# Reshaping an antibody interface on a Stachybotrys Ecp2 domain protein

The surface covered by this antibody Fv combined strands and loops, with acidic side chains scattered among aromatic ones. It belonged to an Ecp2 effector protein domain-containing protein from Stachybotrys.

Target sequence: MRVSGLLAIVPLIAGVQSQGVGVGVKFEVSTNLEDCNAARPFVGWAGWYDDVDECNQLLDPVPNPRYGNAARATLVNPGWAVELFSELNCWGDSIYLDTPYACEATASGAVLHSWRLVRT

Starting Fv: VH: QVQLQQSGPEVVKPGASVKMSCKASGYTFTGVDIHWVRQKPGQGLDWIGYIKPKDGYTDYDEKFKGKATLTSDTSTSTAYMELSSLRSEDTAVYYCARVDKRERKSGAWAYWGQGTLVTVSS VL: DIVMTQSPDSLAVSLGERVTMNCKSSQSLLRPHHGKNALAWYQQKPGQSPKLLIYWASTRDSGVPDRFSGSGSGTDFTLTISSVQAEDVAVYYCQQSWSKPTFGGGTKLEIK

The two are predicted to dock like this:
């Protein structure tokens, strides 16, 4: 978060830029490309600037977990993207979300298991 | 400066367990994952698994499931590996390692502990 | 699992010679959206832990001498030492991180 009206009073930032509240990409996961294109996701996430490059497992906490091979971004700040991976730990084949509302699916139909926010 | 200091060598009998440590310093322990690697005498390197100290998440190569158990203690900045049901073929040097945080996406390990030799001998 | 194959198994060269060693993966290591290959090279001197030399197939880690260089893309990668020094006696390993990490079998470098 930036303090816009008070920047003239804060004389020095020690090389650390804003963070903690910035979202680079918001995205949604769907069962398949058809559901993605029809705007029928089952889960959504936000990639925060402070967590850039950090791998996140797609763990479904509900009793009946859902799995999907397609996703789309719903917000993309310039210079940011999300990678989603077919394996845990940000391993394996991936899809890349850098354009809002553009659905991507794994070529093989493999289920997505992890993701990370990246800079382009 | 980043350091990973591992516990000293162990000599144990077949069937025993051993728990070794990897003490981290020079960085925020919860900010970077710890990987473990085995090197049998005169042989190459095998990935064992890793732990995310931030939340305790672990994953293992299939051949080490049930053999290795990874834990960490954030209050002491220490990662642990326990090896169970040791056999003579488990004799090896065991390393901990981590990525450079600035190049995390590369998956390359810029920092390594000095290794812990485990000798399993009857 | 991605199989990493290194060649040759060993080399013996004179000081100052140029050395090339190869690493081949059983599938492409290219991350297309990054334009980079998930391949690293490590040096392990006798009695020591591995030391990172090269990551992203061609980027030298900080403090690594200029005589070390990495090249290649996709499935075929090369580590080159332009002028071998006595302290370069080691085993060199390649490692992929495109998926679950796996290593090549190593190339042992010796001085004649």
């Amino acid at each position: 978060m930036r303090v816009s009206g008070l920047l003239a009073i804060v004389p020095l930032i020690a090389g650390v830029q804003s963070q903690g509240v910035g979202v680079g990409v918001k995205f949604e996961v769907s069962t398949n490309l058809e559901d993605c294109n029809a705007a029928r996701p089952f889960v959504g996430w936000a990639g925060w600037y402070d967590d850039v490059d950090e791998c996140n497992q797609l763990l479904d906490p509900v009793p009946n977990p859902r799995y999907g091979n397609a996703a789309r971004a719903t917000l993309v700040n310039p210079g940011w993207a999300v990678e989603l991976f077919s394996e845990l730990n940000c391993w394996g084949d991936s899809i890349y979300l850098d354009t809002p509302y553009a659905c991507e699916a794994t070529a093989s139909g493999a289920v997505l298991h992890s993701w990370r926010l990246v800079r382009t | 400066q980043v350091q990973l200091q591992q516990s000293g060598p162990e000599v144990v009998k077949p069937g025993a367990s051993v728990k070794m440590s990897c003490k981290a310093s020079g960085y925020t322990f919860t900010g970077v994952d710890i990987h473990w690697v085995r090197q049998k005498p005169g042989q190459g390197l095998d990935w064992i698994g890793y732990i995310k100290p931030k939340d305790g998440y672990t994953d293992y190569d299939e051949k080490f499931k049930g053999k290795a158990t990874l834990t960490s203690d954030t209050s002491t900045s220490t990662a642990y590996m326990e090896l169970s049901s040791l056999r003579s073929e488990d004799t090896a040097v065991y390393y901990c390692a981590r990525v450079d945080k600035r190049e995390r996406k590369s998956g390359a390990w810029a920092y390594w502990g000095q290794g812990t030799l485990v000798t399993v001998s009857s | 699992d991605i199989v990493m194959t290194q060649s040759p198994d060993s080399l013996a060269v004179s000081l100052g010679e140029r050395v090339t060693m190869n690493c081949k993966s059983s599938q492409s290591l290219l991350r297309p959206h990054h334009g980079k290959n998930a391949l690293a090279w490590y040096q392990q001197k006798p009695g020591q832990s591995p030391k990172l030399l090269i990551y992203w197939a061609s980027t030298r880690d900080s403090g690594v001498p200029d005589r070390f260089s990495g090249s290649g893309s996709g499935t075929d990668f090369t580590l080159t030492i332009s002028s071998v020094q006595a302290e370069d006696v080691a085993v060199y390993y390649c490692q992929q991180s495109w998926s679950k990490p796996t290593f090549g079998g190593g190339t042992k470098l010796e001085i004649k």

All structures and binding outcomes here came from a model's predictions, and none was measured. Each mutant was compared with the baseline, the best design up to that point. Numbering is sequential along each chain. Antibody residues are marked VH or VL, and unmarked residues belong to the target.

## VH G31S, E103R and K105A

Changing VH G to S at position 31, E to R at 103 and K to A at 105 left predicted binding about the same. The first two positions made no steady target contact. In CDR-H3, VH K105 had packed against D53, R116 and V118 and formed a salt bridge with D53, whereas alanine only grazed D53 and R116. Elsewhere, VL S99 lost its hydrogen bond to E87. The starting design remained the baseline.

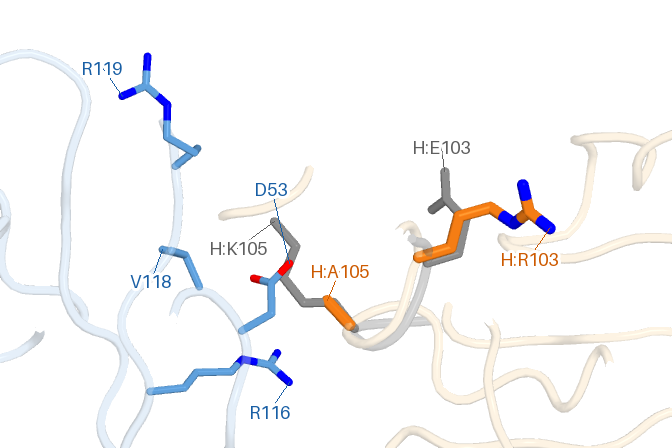
VH K105A and E103R with target D53, R116 and V118, showing old side chains in gray, new ones in orange and target residues in blue. Here and below, any dashes link polar atoms that lie close in one sampled model; the discussion ignores those that don't recur across predictions.

## VL H34K

The VL mutant with H to K at position 34 was a poorer predicted binder and was dropped. This CDR-L1 histidine had packed against E83 and hydrogen-bonded to it, while lysine merely brushed T120. A positive charge apparently could not replace a well-placed ring.

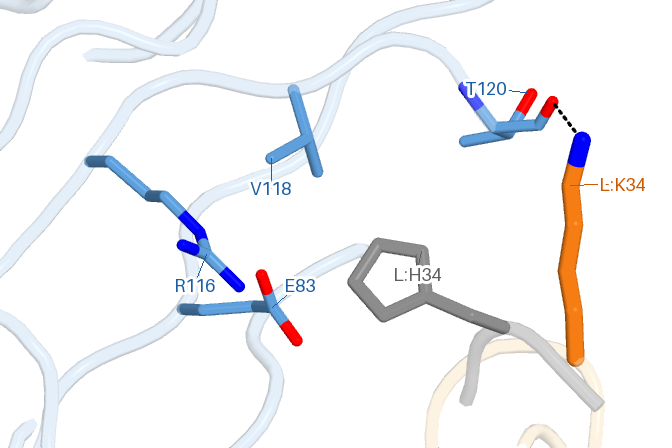
VL H34K with target E83, R116, V118 and T120.

## VH K105L

Changing VH K to L at position 105 was predicted to improve binding, and this mutant became the baseline. Leucine gave up the salt bridge but still packed against D53, R116 and V118. An uncharged side chain may have better suited a patch containing a hydrophobic valine and a positive arginine.

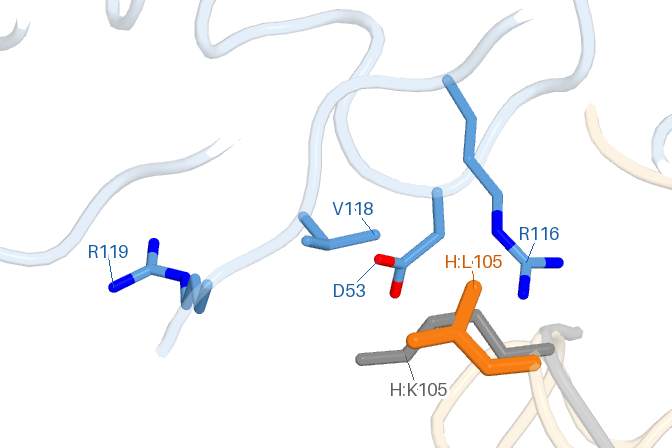
VH K105L with target D53, R116 and V118.

## VL R31K, H34I and S97Y

With VL R to K at position 31, H to I at 34 and S to Y at 97, the Fv was expected to be a much weaker binder. In CDR-L1, VL K31 kept the hydrogen bond to the G92 backbone but lost the packing on F85, and VL I34 let go of E83. VL Y97, like serine, hardly reached W91. No single change could be blamed, and none was kept.

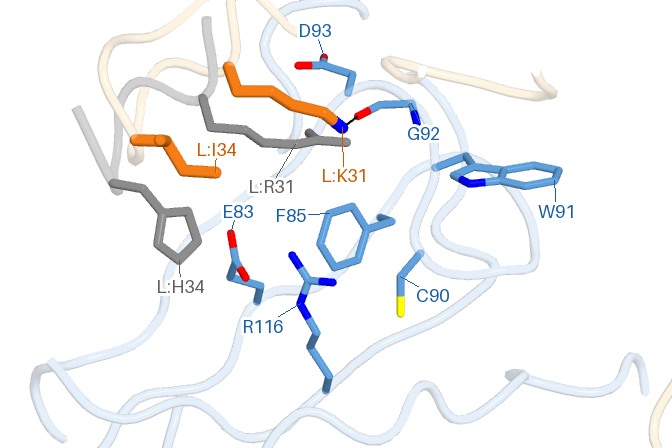
VL R31K and H34I with target E83, F85 and G92.

## VH L105Y

Changing VH L to Y at position 105 made no real difference to predicted binding. Tyrosine covered the same residues and added a hydrogen bond to D53, suggesting room for a larger side chain but little reward. Leucine stayed.

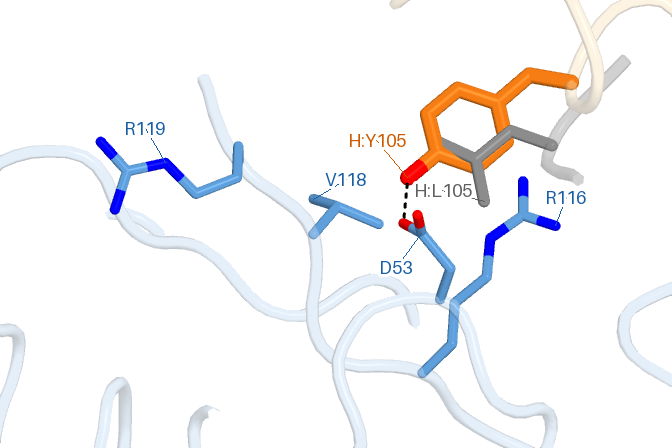
VH L105Y with target D53, R116 and V118.

## VL P101S

A change from P to S at VL position 101 made the Fv less likely to bind, by the model. This CDR-L3 proline had rested against W91, while serine made no steady contact. A polar hydroxyl may have been unwelcome beside the tryptophan, so proline was retained.

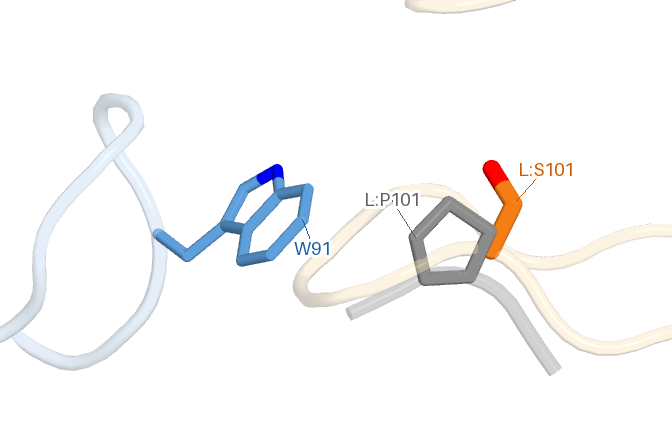
VL P101S with target W91.

## VL H34V

The VL change from H to V at position 34 was predicted to impair binding and was discarded. Valine, short and unable to donate a side-chain hydrogen bond, lost contact with E83. As with lysine, losing that partner was the likely cost.

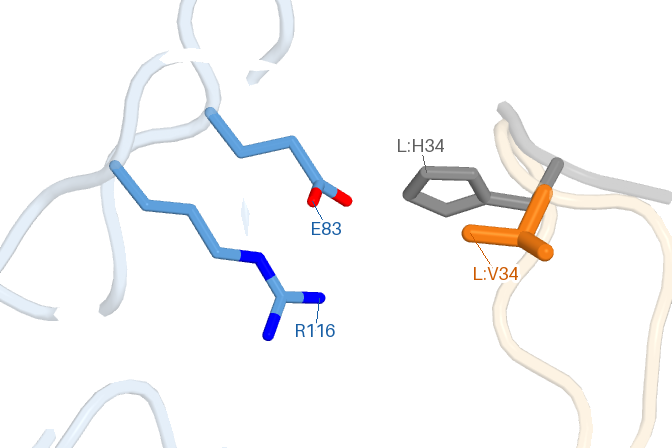
VL H34V with target E83 and R116.

## VH K54I and VL R31T

Combining K to I at VH position 54 with R to T at VL position 31 gave a far poorer predicted binder. VH K54, in CDR-H2, had formed salt bridges with D51 and E54, and VL R31 had engaged F85 and G92. The model could not place this mutant confidently, so its contacts were unknown. Both changes were dropped.

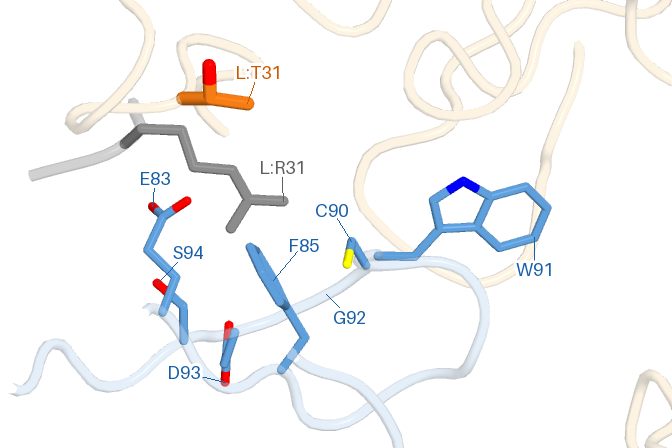
VL R31T with target F85 and G92.

## VH R104K and VL R31L

Predicted binding held roughly level with R to K at VH position 104 and R to L at VL position 31. In CDR-H3, VH K104 kept the packing on D53 and added a salt bridge with E54. VL L31 made no steady contact, and the hydrogen bonds to G92 and E87 disappeared. Gains and losses may have cancelled. The baseline stood.

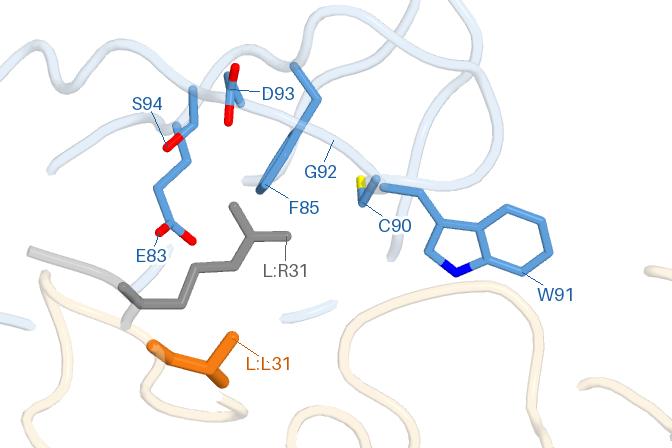
VL R31L with target F85 and G92.

## VH G31L

The mutant with G to L at VH position 31 was expected to bind about as well as the baseline. Neither residue at this CDR-H1 position steadily touched the target, and the change was not kept.

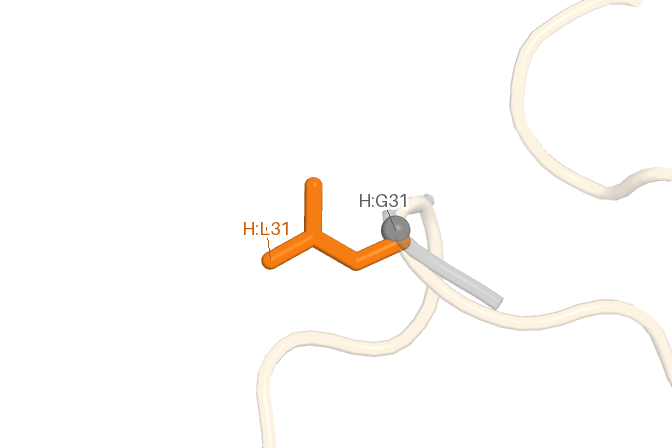
VH G31L, with no target residue close enough to draw.

## VL S99E

Changing VL S to E at position 99 was predicted to impair binding severely. This CDR-L3 serine had hydrogen-bonded to E87, and glutamate instead put a negative charge beside it. Earlier mutants had lost that bond with no net penalty, so repulsion was the likelier cause. Serine stayed.

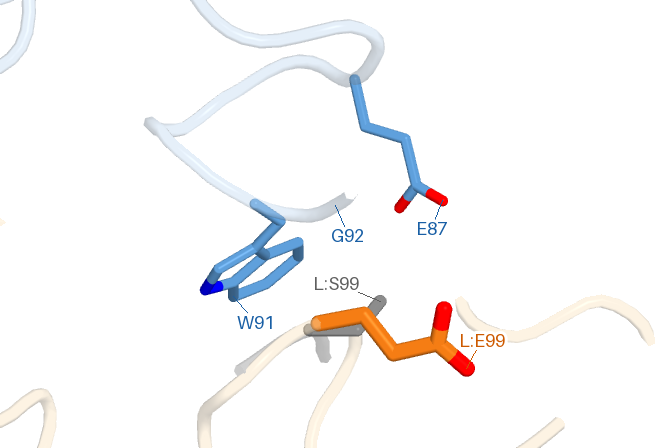
VL S99E with target E87, W91 and G92.

## VH Y50F and R104K

Together, VH Y to F at position 50 and R to K at 104 produced a better predicted binder, which became the baseline. In CDR-H2, VH F50 lost tyrosine's hydrogen bond to N89 but still packed against it. VH K104 again paired with E54, as did VH K52. Better charge matching may have helped, although neither change was tested alone.

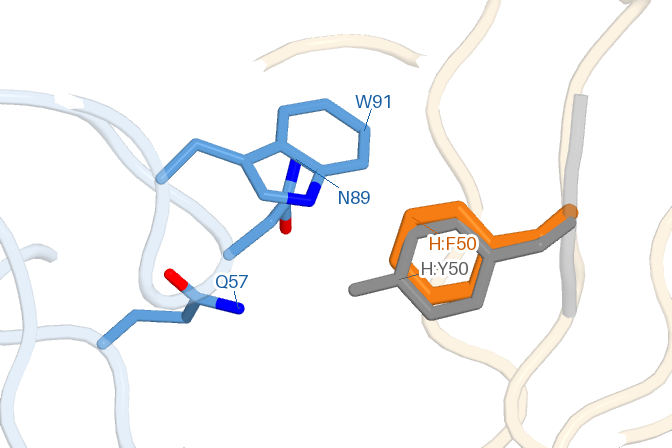
VH Y50F with target Q57, N89 and W91.

## VH Y57W, VL H34Y and W98Y

The mutant with Y to W at VH position 57, H to Y at VL 34 and W to Y at VL 98 was expected to be a stronger binder. In CDR-H2, VH W57 kept the Q57 contact and the hydrogen bond to N89, while its packing shifted from N89 to L88. VL Y34 preserved histidine's interactions with E83. In CDR-L3, VL Y98 retained the backbone hydrogen bond with G92 and the packing on G92 and D93, and added a hydrogen bond to D93. The credit could not be divided, and all three changes entered the baseline.

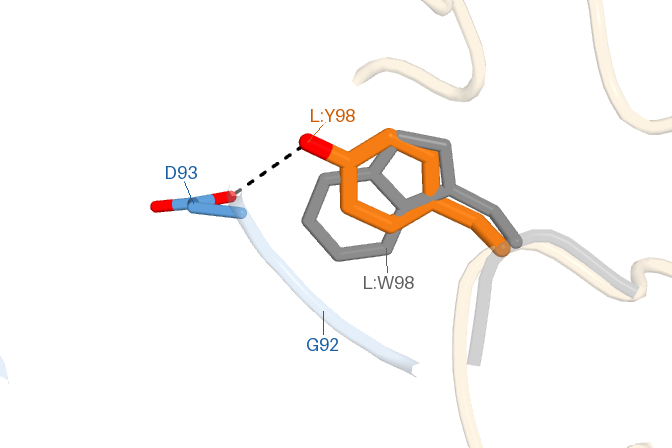
VL W98Y with target G92 and D93.

## VL Y98T and S99Q

Changing VL Y to T at position 98 and S to Q at 99 yielded a poorer predicted binder, which was set aside. Threonine held only the backbone bond with G92. Glutamine lay against W91 instead of bonding to E87, and VL R31 left F85 and G92 for E83. The target's loop was probably gripped less well.

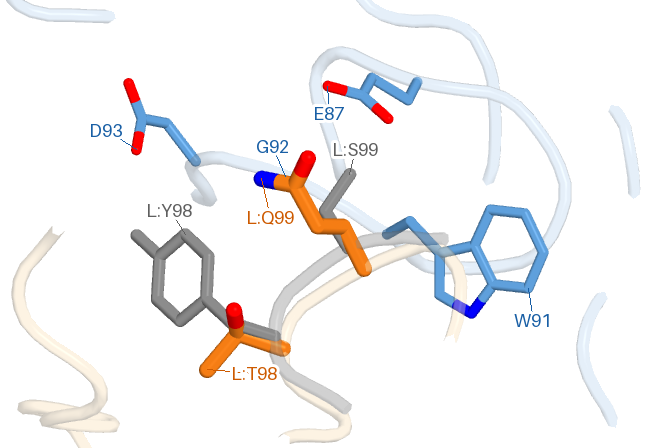
VL Y98T and S99Q with target E87, W91, G92 and D93.

## VL P101A

Predicted binding was essentially unchanged by P to A at VL position 101, and proline stayed. Alanine lost the W91 contact just as serine had, so that loss did not explain their different outcomes. Serine's polarity or the different baseline might have mattered.

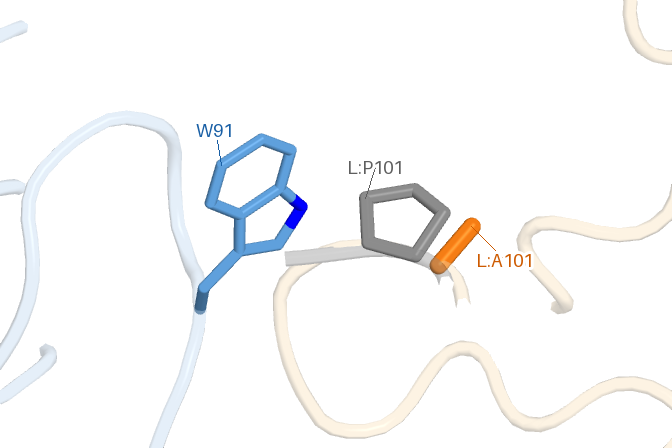
VL P101A with target W91.

## VL H33N, Y98F and K100Y

Changing VL H to N at position 33, Y to F at 98 and K to Y at 100 made the Fv far less likely to bind, by the model. In CDR-L1, VL N33 kept Y96 but lost I95. VL F98 lost the hydrogen bond to D93, and VL Y100 packed on W91 as lysine had. These modest losses did not fully explain so large a drop. None of the changes was kept.

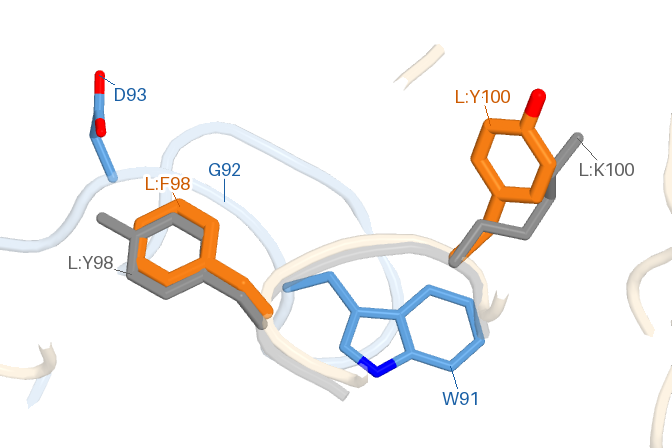
VL Y98F and K100Y with target W91, G92 and D93.

## VH L105F and VL Y34W

With L to F at VH position 105 and Y to W at VL position 34, the Fv was a comparable predicted binder. VH F105 kept D53 and R116 but lost V118. VL W34 still hydrogen-bonded to E83, while its packing moved to Y96 and V118. The baseline was retained.

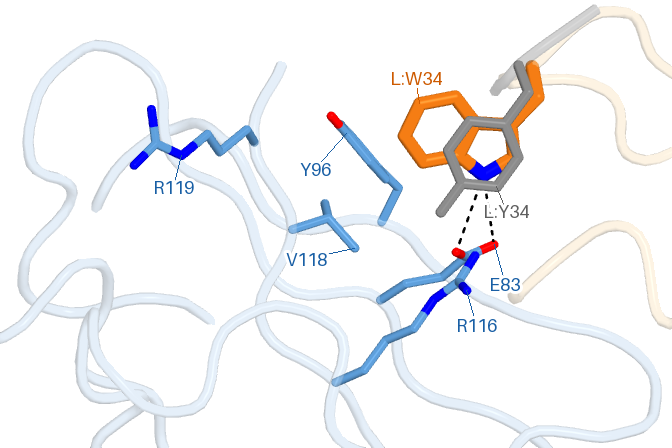
VL Y34W with target E83, Y96 and V118.

## The final design

The best design carried VH Y50F, Y57W, R104K and K105L with VL H34Y and W98Y. It was a far better predicted binder than the starting Fv, with a confidently modelled interface.

Final Fv: VH: QVQLQQSGPEVVKPGASVKMSCKASGYTFTGVDIHWVRQKPGQGLDWIGFIKPKDGWTDYDEKFKGKATLTSDTSTSTAYMELSSLRSEDTAVYYCARVDKREKLSGAWAYWGQGTLVTVSS VL: DIVMTQSPDSLAVSLGERVTMNCKSSQSLLRPHYGKNALAWYQQKPGQSPKLLIYWASTRDSGVPDRFSGSGSGTDFTLTISSVQAEDVAVYYCQQSYSKPTFGGGTKLEIK

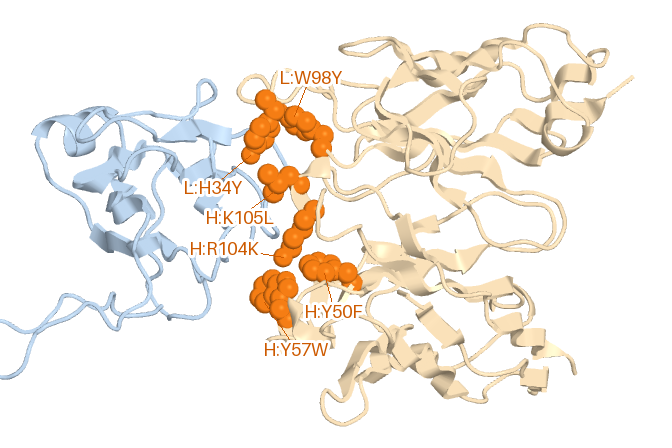
The final complex, with the target in pale blue, the binder in pale orange and side chains that differ from the start as orange spheres.

## What this target wants

The predictions favored a close fit around the target's loop from E87 to D93. VH W47 and F50 and VL K100 and P101 surrounded W91, while VH W57 and D59 hydrogen-bonded to N89. They also favored an aromatic residue at VL 98 over G92 and D93, with tyrosine able to bond to D93, and serine at VL 99 beside E87.

Along the strands, the predictions favored a hydrogen-bond-donating ring at VL 34 facing E83, and a bulky uncharged residue such as leucine at VH 105 against D53, R116 and V118. In the best design, VL R31 and H33 covered F85, I95 and Y96, and lysines at VH 52, 54 and 104 matched the acidic D51 and E54. Those positions were never changed singly, so their individual value was less certain.

The clearest things to avoid, by the model, were a negative charge at VL 99, lysine or valine at VL 34, and serine at VL 101.